# Antibody Fv variants against an archaeal acylphosphatase

The target was an acylphosphatase from Archaea.

Target sequence: MSQKKRLKAYVSGRVQGVFFRWETRKLSKELGLTGFVKNLRDGRVEVVAEGEKKKLEKLLRFLHKGPKHARVSDVDVSWNSYKDEYSSFKIAY

Starting Fv, with VH and VL each numbered sequentially: VH: QVQLVQSGAEVKKPGASVKVSCKASGYTFTDYYMNWMRQAPGQGLEWMGWISINDGFATYADKFQGRVTFTLDTSISTAYMELSRLRSDDTAVYYCARSGDDETGEGAFDIWGQGTLVTVSS VL: DVVMTQSPLSLPVTLGQPASISCRSSQSVVSIFNLSALHWYLQKPGQSPQLLIYEDSNRASGVPDRFSGSGSGTDFTLKISRVEAEDVGVYYCMQQKSSTFTFGQGTKLEIK

Modelled complex:
Amino acid sequence: MSQKKRLKAYVSGRVQGVFFRWETRKLSKELGLTGFVKNLRDGRVEVVAEGEKKKLEKLLRFLHKGPKHARVSDVDVSWNSYKDEYSSFKIAY
Amino acid sequence: QVQLVQSGAEVKKPGASVKVSCKASGYTFTDYYMNWMRQAPGQGLEWMGWISINDGFATYADKFQGRVTFTLDTSISTAYMELSRLRSDDTAVYYCARSGDDETGEGAFDIWGQGTLVTVSS
Amino acid sequence: DVVMTQSPLSLPVTLGQPASISCRSSQSVVSIFNLSALHWYLQKPGQSPQLLIYEDSNRASGVPDRFSGSGSGTDFTLKISRVEAEDVGVYYCMQQKSSTFTFGQGTKLEIK
């Protein structure tokens, strides 16, 4: 069994208005992760995800690439203990 | 009330261009996408592309790449679709439709304009 | 390119009877993650299309609960448990793959 963890990421670049949140949610749900994705007023995308570490690493690889029309310039990542805080993965506002 | 109101019907000759407007009201225009579709007489819907109102980034379906341009005038909450080098098979009703609403999963087209008939005839 | 195939293209139904419309997407063997969603629209005679179902199975606001969407992957179904006269029109599925959208050909539902 993979260890469960919590990931928090801030994604910078051309990352809003390109369906970044939509793809993040769809991928996270297919990976069995819980948490949220949110557009920030400063132009970044915030992601908080919990689940198996191997699945979180797949999500993190996606965050570095982004959707087709995105241009990711940076991903600021932190790892924390699993808290079982979320029951689904949603877009937050 | 949230609504999209399009410009009136147009008759064009082959080789001309047409510009259809889509004016939004009842919501914060800049938070959403505007999609464009067309429907030839007696036929189905065809997606032409979208524009992000926030920054004006547009993408087009491959079939229309090079002939269609989406533009905005955010001061009057209006989106535009311009189709150039018109052919008779461009005769269709053209629709604008909003997407990006959180309550419909951001991808669904939840509000549609009334449609604009463009007739291309020699 | 994604091709969305609807079946049937013409659907005559007796009032009060159930109806079922199928939508199938073509798939490419290119991606290890098939991230898509399916939406359903109804275009009543003389009207603009209206959203019925978003994200496979969620009813849009104001849509009666006799409408339901189901399916996953490449095969999706719209069901009407009891057809009413106001359900007449053309039903379209639309697949979303991230920022790209593809309509099916449409299914014309009419009362026989």

All structures and outcomes described here were computed by prediction, and none was measured in an experiment.

## CDR-H2, CDR-H3 and the VL loops

Trial 1 combined VH F57L with VL Q96N, and the predicted affinity fell sharply relative to the starting design, which served as the first reference. VH F57 had rested against target R14 and H69, while VL Q96 had both touched and hydrogen-bonded to target W22. The smaller side chains may have fallen short of these partners, but the variant could not be placed reliably on the target, and neither replacement could be singled out.

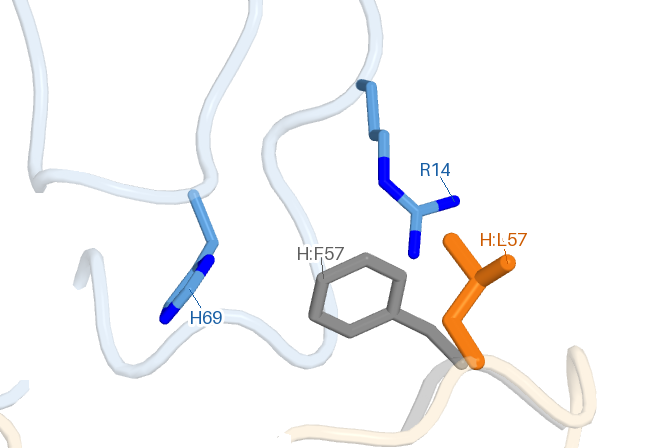
VH F57L is laid onto the reference pose beside target R14 and H69, with the old side chain gray, the new one orange and the target residues blue. Throughout, dashed lines are the polar contacts of just the one model drawn; the text goes by what most predictions agree on, which may be fewer bonds.

After VL A37I in trial 2, the Fv was predicted to hold the target far more loosely than the reference did. The alanine, in CDR-L1, had only grazed target W22 and K26. No dependable binding geometry emerged for the variant, so it could only be inferred that the site lacked room for a larger, β-branched side chain.

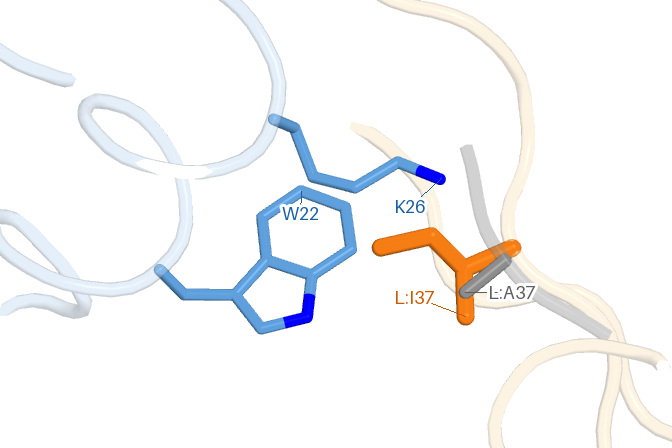
VL A37I is laid onto the reference pose beside target W22 and K26.

The effect of VL F101W in trial 3 was to reduce predicted binding greatly. The phenylalanine had lain against target F19, as had VH Y33, VH W50 and VL S99. A larger indole ring may have crowded this mostly aromatic cluster, although the variant's complex was too uncertain to show it.

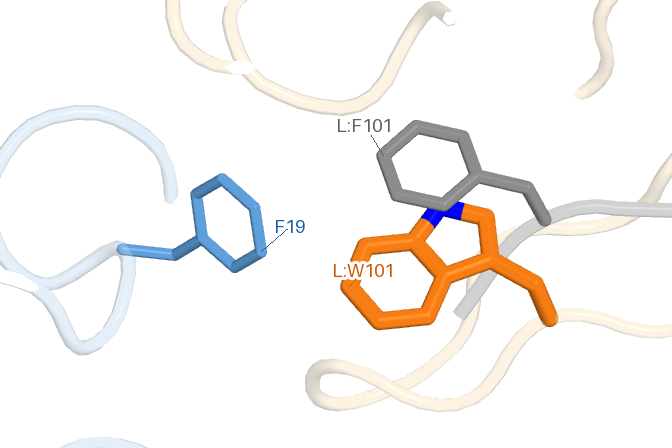
VL F101W is shown with target F19.

Following VH F57D/D102N in trial 4, modelled binding was much reduced. The first replacement exchanged the ring beside target R14 and H69 for a short carboxylate, and the second removed the charge from a residue lying against target Y93. An aspartate could in principle pair with an arginine, but no reliable pose was obtained, and the two effects could not be separated.

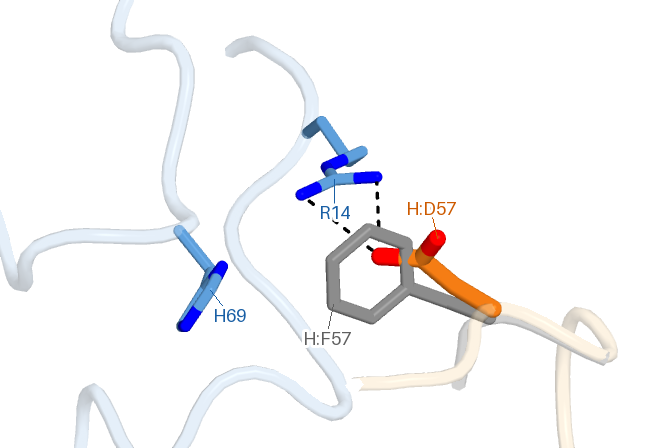
VH F57D is shown with target R14 and H69.

## CDR-H3 and CDR-L1 along the target helix

After VH G105N in trial 5, the predicted affinity was higher. The glycine had made no consistent contact, whereas the asparagine lay against R25 in the target helix and formed a hydrogen bond with it. An amide oxygen is a good acceptor for the guanidinium group of arginine, which plausibly explained the gain, even though the hydrogen bond between VL E55 and target W22 was lost. This variant became the reference.

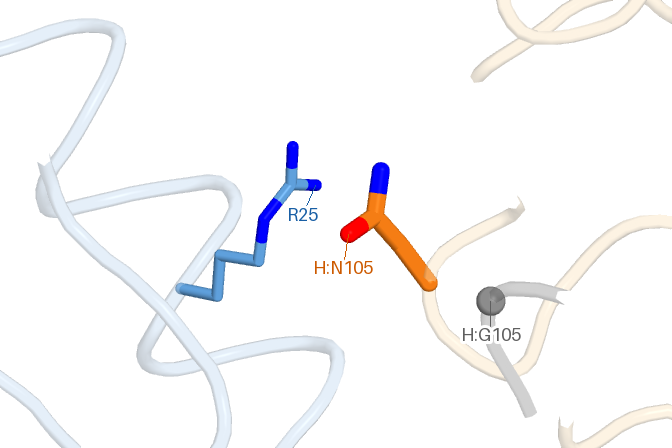
VH G105N is shown with target R25.

With VL N34G in trial 6, the computed affinity fell steeply. The asparagine had no stable contact with the target, and the variant had no well-defined binding mode, so the contacts did not explain the result. One possibility was that glycine loosened CDR-L1, whose neighboring residues met target K26 and L27.

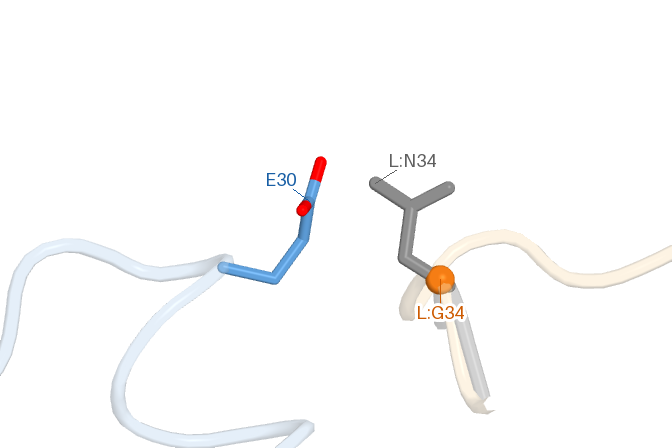
VL N34G is shown with target E30.

After VH N105V in trial 7, the Fv was expected to grip the target less tightly than the reference. Valine, whose side chain cannot form hydrogen bonds, kept neither the bond nor the packing with target R25. The hydrogen bond from VL E55 to target W22 returned without making up the difference. Together with trial 5, this suggested that the position needed a polar group able to engage the arginine.

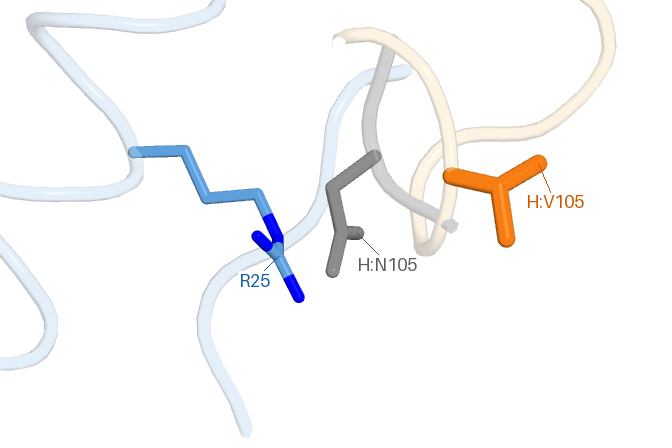
VH N105V is shown with target R25.

In trial 8, VL A37G greatly weakened predicted binding. Glycine brushed target W22 and K26 much as alanine had, and VL E55 regained its hydrogen bond to target W22, so the contacts offered no explanation. Since isoleucine had also fared badly, the alanine methyl group may have filled a small space or steadied the backbone without causing crowding.

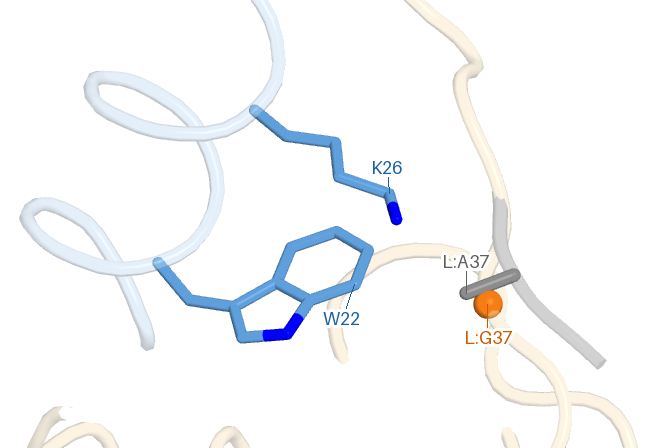
VL A37G is shown with target W22 and K26.

## The VH loops and CDR-L3

Following VH Y32H/D55S in trial 9, modelled binding was enhanced. VH H32 gave up the tyrosine's marginal contact with target Y93. VH S55 lost the aspartate's salt bridge to target R14 and only skimmed target Q16 and G17, but the adjacent VH N54 gained a hydrogen bond to that glutamine. A small neutral residue may have let CDR-H2 settle better against this target loop, although neither replacement was tested alone. Both were carried into the new reference.

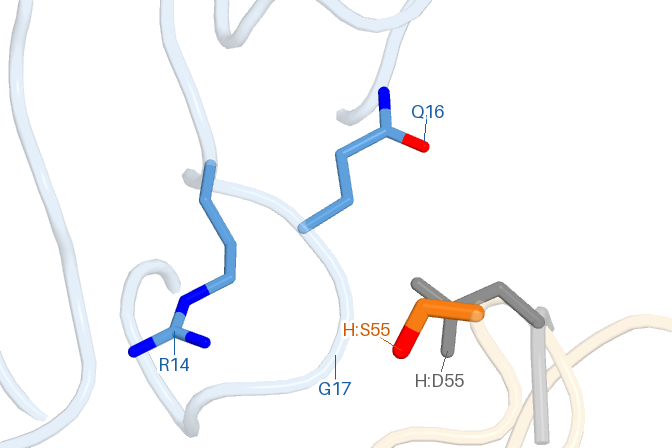
VH D55S is shown with target R14, Q16 and G17.

After VL F101I in trial 10, the predicted affinity was far lower. Isoleucine kept the hydrophobic character but lacked the flat ring that had met target F19, and the complex could no longer be modelled with confidence. Tryptophan had also been strongly disfavored, which pointed to a need for both the size and the shape of phenylalanine.

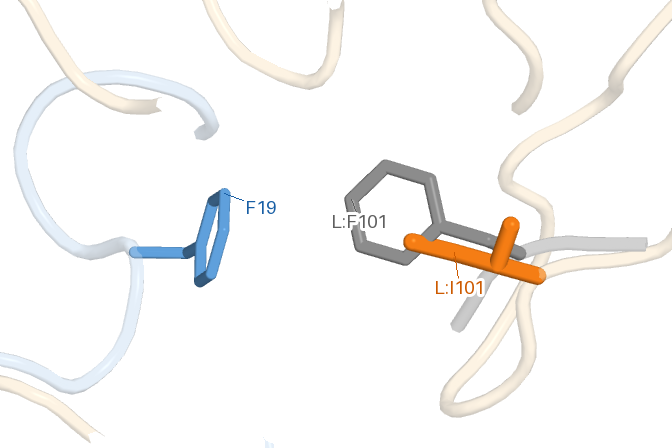
VL F101I is laid onto the reference pose beside target F19.

With VH Y33T/E106D in trial 11, the computed affinity dropped sharply. VH Y33 had covered target G17 and F19 and hydrogen-bonded to the backbone of target V18 and F19, and threonine retained none of this. VH D106 kept the glutamate's backbone hydrogen bond to target W22 and its salt bridge to target R25, but no longer packed against the arginine.

Elsewhere, VH D31 lost its salt bridge to target R21, VH N54 its hydrogen bond to target Q16, and VH D102 its contact with target Y93. Removing the ring and shortening the acid may together have unsettled the VH side of the interface, but their shares of the loss remained unknown.

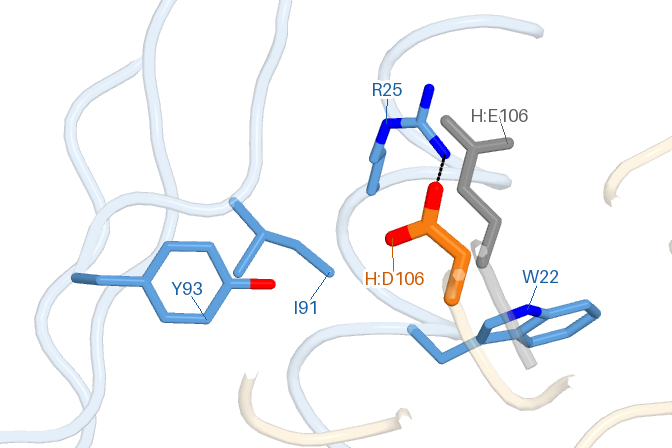
VH E106D is shown with target W22, R25, I91 and Y93.

## CDR-L1, CDR-L3 and CDR-H2

After VL L35Y in trial 12, the Fv was predicted to hold the target more loosely than the reference did. Leucine had lain across target K26 and L27, a suitable surface because the lysine's methylene chain and the neighboring leucine are both nonpolar. Tyrosine kept only the contact with target L27, and VH D102 also parted from target Y93. The longer, rigid side chain probably fitted this face of the helix less well.

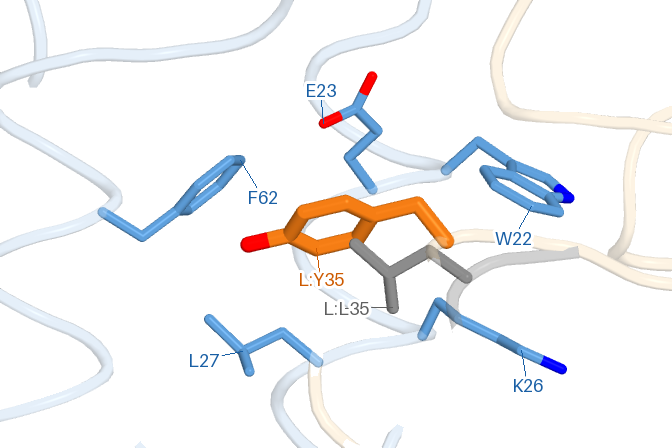
VL L35Y is shown with target W22, E23, K26, L27 and F62.

Trial 13 paired VH F57L with VL S98P, and the effect was to reduce predicted binding. VH F57 had touched target R14, V18 and H69 in the reference, whereas leucine reached only the histidine. VL P98 still lay against target W22 and E23 but lost the serine's hydrogen bond to the glutamate, as proline has neither a hydroxyl nor a backbone NH to donate. The contacts of VH D31 with target R21, VH D102 with target Y93 and VL F33 with target L27 also disappeared. Either replacement, or both, could have been responsible.

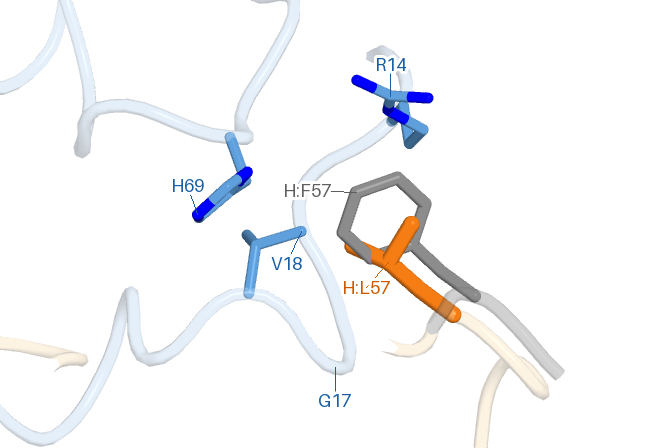
VH F57L is shown with target R14, G17, V18 and H69.

Following VH S55N and VL F33I in trial 14, modelled binding was strengthened. Where serine had made only glancing contact, VH N55 formed a hydrogen bond to the backbone of target Q16. VL I33, in contrast, lost the phenylalanine's contact with target L27. A neutral amide suits the exposed peptide groups of a loop, so the new bond was a plausible contributor, though the trial did not isolate it. The variant with both replacements became the reference.

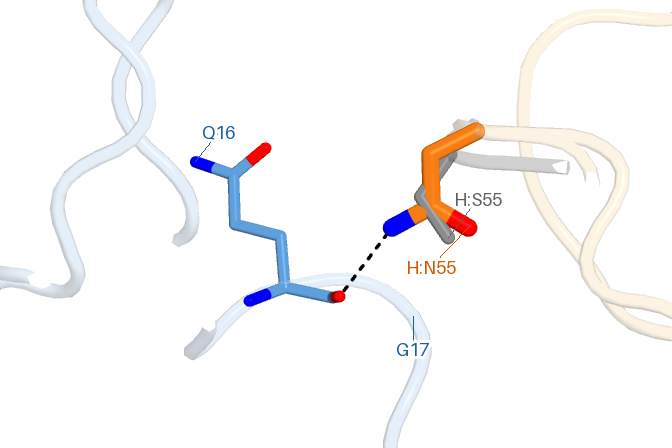
VH S55N is shown with target Q16 and G17.

After VL I33R in trial 15, the predicted affinity was about the same. Isoleucine had no persistent contact, and arginine only grazed target E23 and F62, forming no salt bridge with the glutamate. Tolerance of such different side chains suggested that this position contributed little to the interface. The reference kept isoleucine.

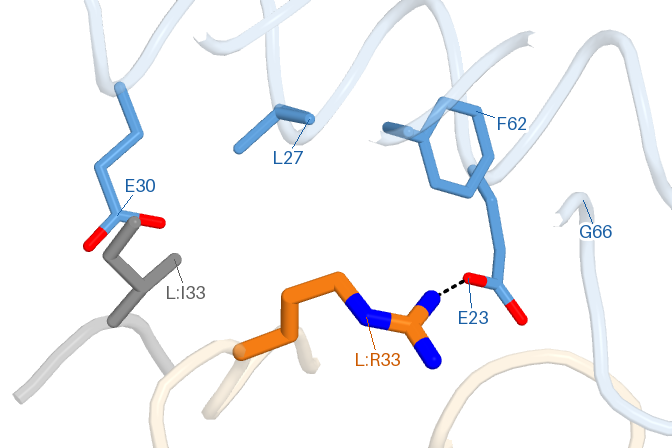
VL I33R is shown with target E23, L27, E30, F62 and G66.

## CDR-H1, CDR-L1 and CDR-L2

With VH Y33W and VL L35W in trial 16, the computed affinity fell by a wide margin. VH W33 still covered target G17 and F19, but hydrogen-bonded to the target backbone at G17 instead of V18 and F19. VL W35 spread over target W22, E23, K26, L27 and F62 and formed a hydrogen bond with target E30.

VH E106 also gained contact with target R21, while VH D31 lost its salt bridge to that arginine and VH F57 lost contact with target V18. The bulky indoles may have shifted the Fv away from its preferred fit, outweighing the broader coverage of the helix.

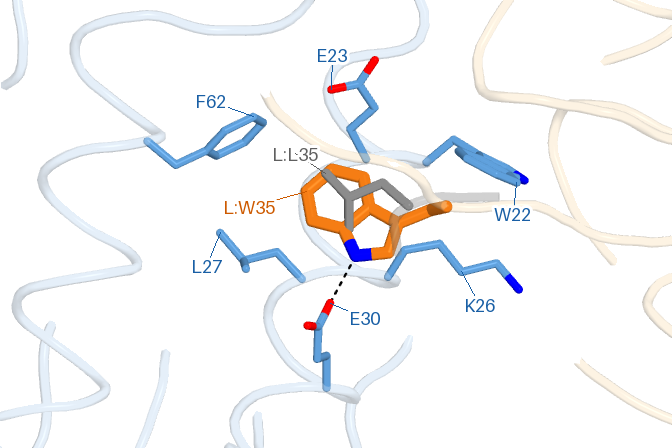
VL L35W is shown with target W22, E23, K26, L27, E30 and F62.

After VL E55W in trial 17, the Fv was expected to hold the target far less tightly than the reference. The CDR-L2 glutamate had formed a salt bridge with target K26. Tryptophan lay against target W22 and K26 but could not pair with the lysine's charge, and VH N54 lost its hydrogen bond to target Q16. Beside this basic stretch of helix, charge pairing appeared to be worth more than added nonpolar surface.

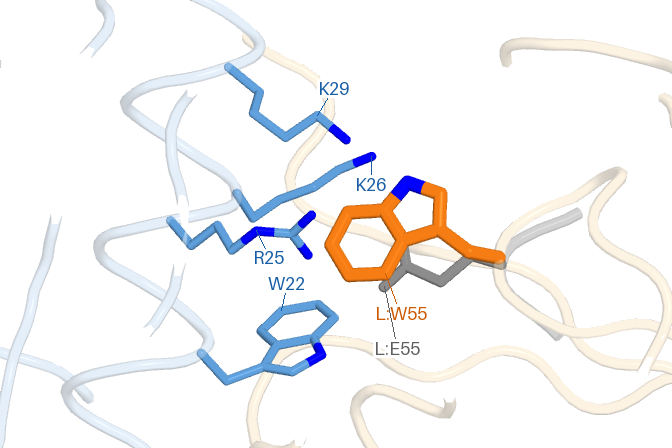
VL E55W is shown with target W22, R25, K26 and K29.

In trial 18, VH Y33F together with VL L35W lowered predicted binding. VH F33 preserved the ring contacts with target G17 and F19 but, lacking the hydroxyl, lost the hydrogen bonds to the target backbone. VL W35 touched target E23, K26, L27 and F62. The decline was milder than in trial 16, which shared the reference and the VL replacement, so phenylalanine seemed better tolerated than tryptophan at VH 33 in that background. The cost of losing the hydroxyl could not be separated from the effect of VL W35.

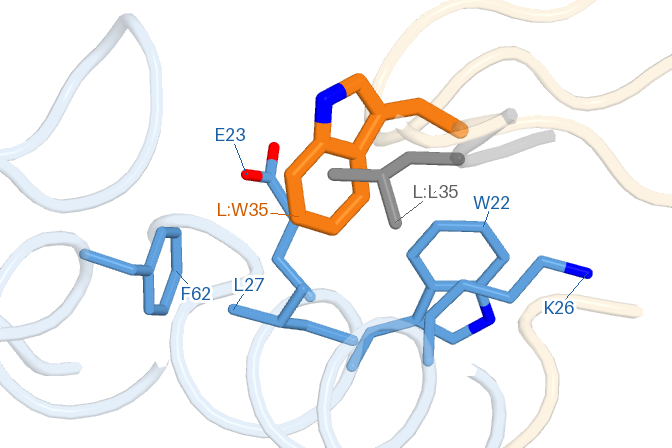
VL L35W is shown with target W22, E23, K26, L27 and F62.

## The whole interface

The best design was the variant from trial 14, which differed from the start by VH Y32H/D55N/G105N and VL F33I. It was predicted to bind far better than the starting Fv, and its interface was modelled with confidence.

Final sequence: VH: QVQLVQSGAEVKKPGASVKVSCKASGYTFTDHYMNWMRQAPGQGLEWMGWISINNGFATYADKFQGRVTFTLDTSISTAYMELSRLRSDDTAVYYCARSGDDETNEGAFDIWGQGTLVTVSS VL: DVVMTQSPLSLPVTLGQPASISCRSSQSVVSIINLSALHWYLQKPGQSPQLLIYEDSNRASGVPDRFSGSGSGTDFTLKISRVEAEDVGVYYCMQQKSSTFTFGQGTKLEIK

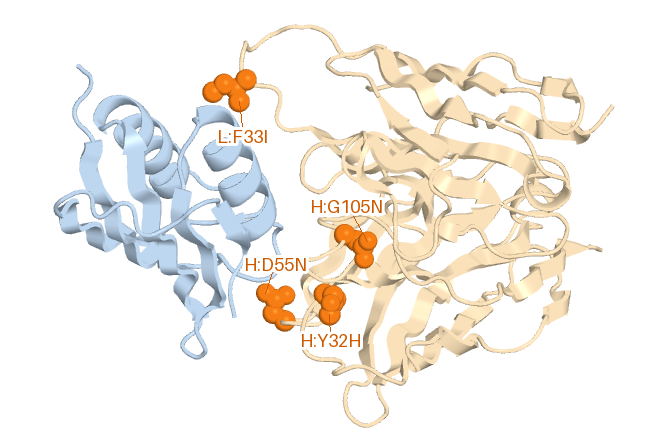
The final complex is shown with the target in pale blue, the Fv in pale orange and the side chains that differ from the start as orange spheres.

At the target loop from R14 to F19, the predictions favored closely fitted aromatic rings flanked by neutral polar groups. VH Y33, VH W50 and VL F101 gathered around target F19, with the tyrosine also bonding to the loop backbone, while VH F57 covered target R14, V18 and H69. Asparagines at VH 54 and 55 supplied hydrogen bonds to target Q16.

Along the target helix, the favored design matched basic residues with acidic ones: VH D31 with target R21, VH E106 with target R25 and VL E55 with target K26. It retained VL Q96 against target W22, the hydrogen-bond donor VL S98 at target E23 and the aliphatic VL L35 across target K26 and L27. Beyond the helix, VH D102 met target Y93. Asparagine was preferred to glycine or valine at VH 105, although its contact with target R25 was not among those of the final model. The predictions also favored keeping VL N34 and A37 despite their having little or no direct contact, whereas VL 33 accepted isoleucine and arginine about equally.

The predictions argued against glycine at VL 34 or 37, extra bulk at VL 35 or 37, tryptophan at VL 55, and tryptophan or isoleucine at VL 101. Every variant that altered VH Y33 or F57 also fared worse, though each carried a second replacement. Overall, matched size, paired charges and preserved hydrogen bonds served predicted binding better than larger side chains that touched more of the target.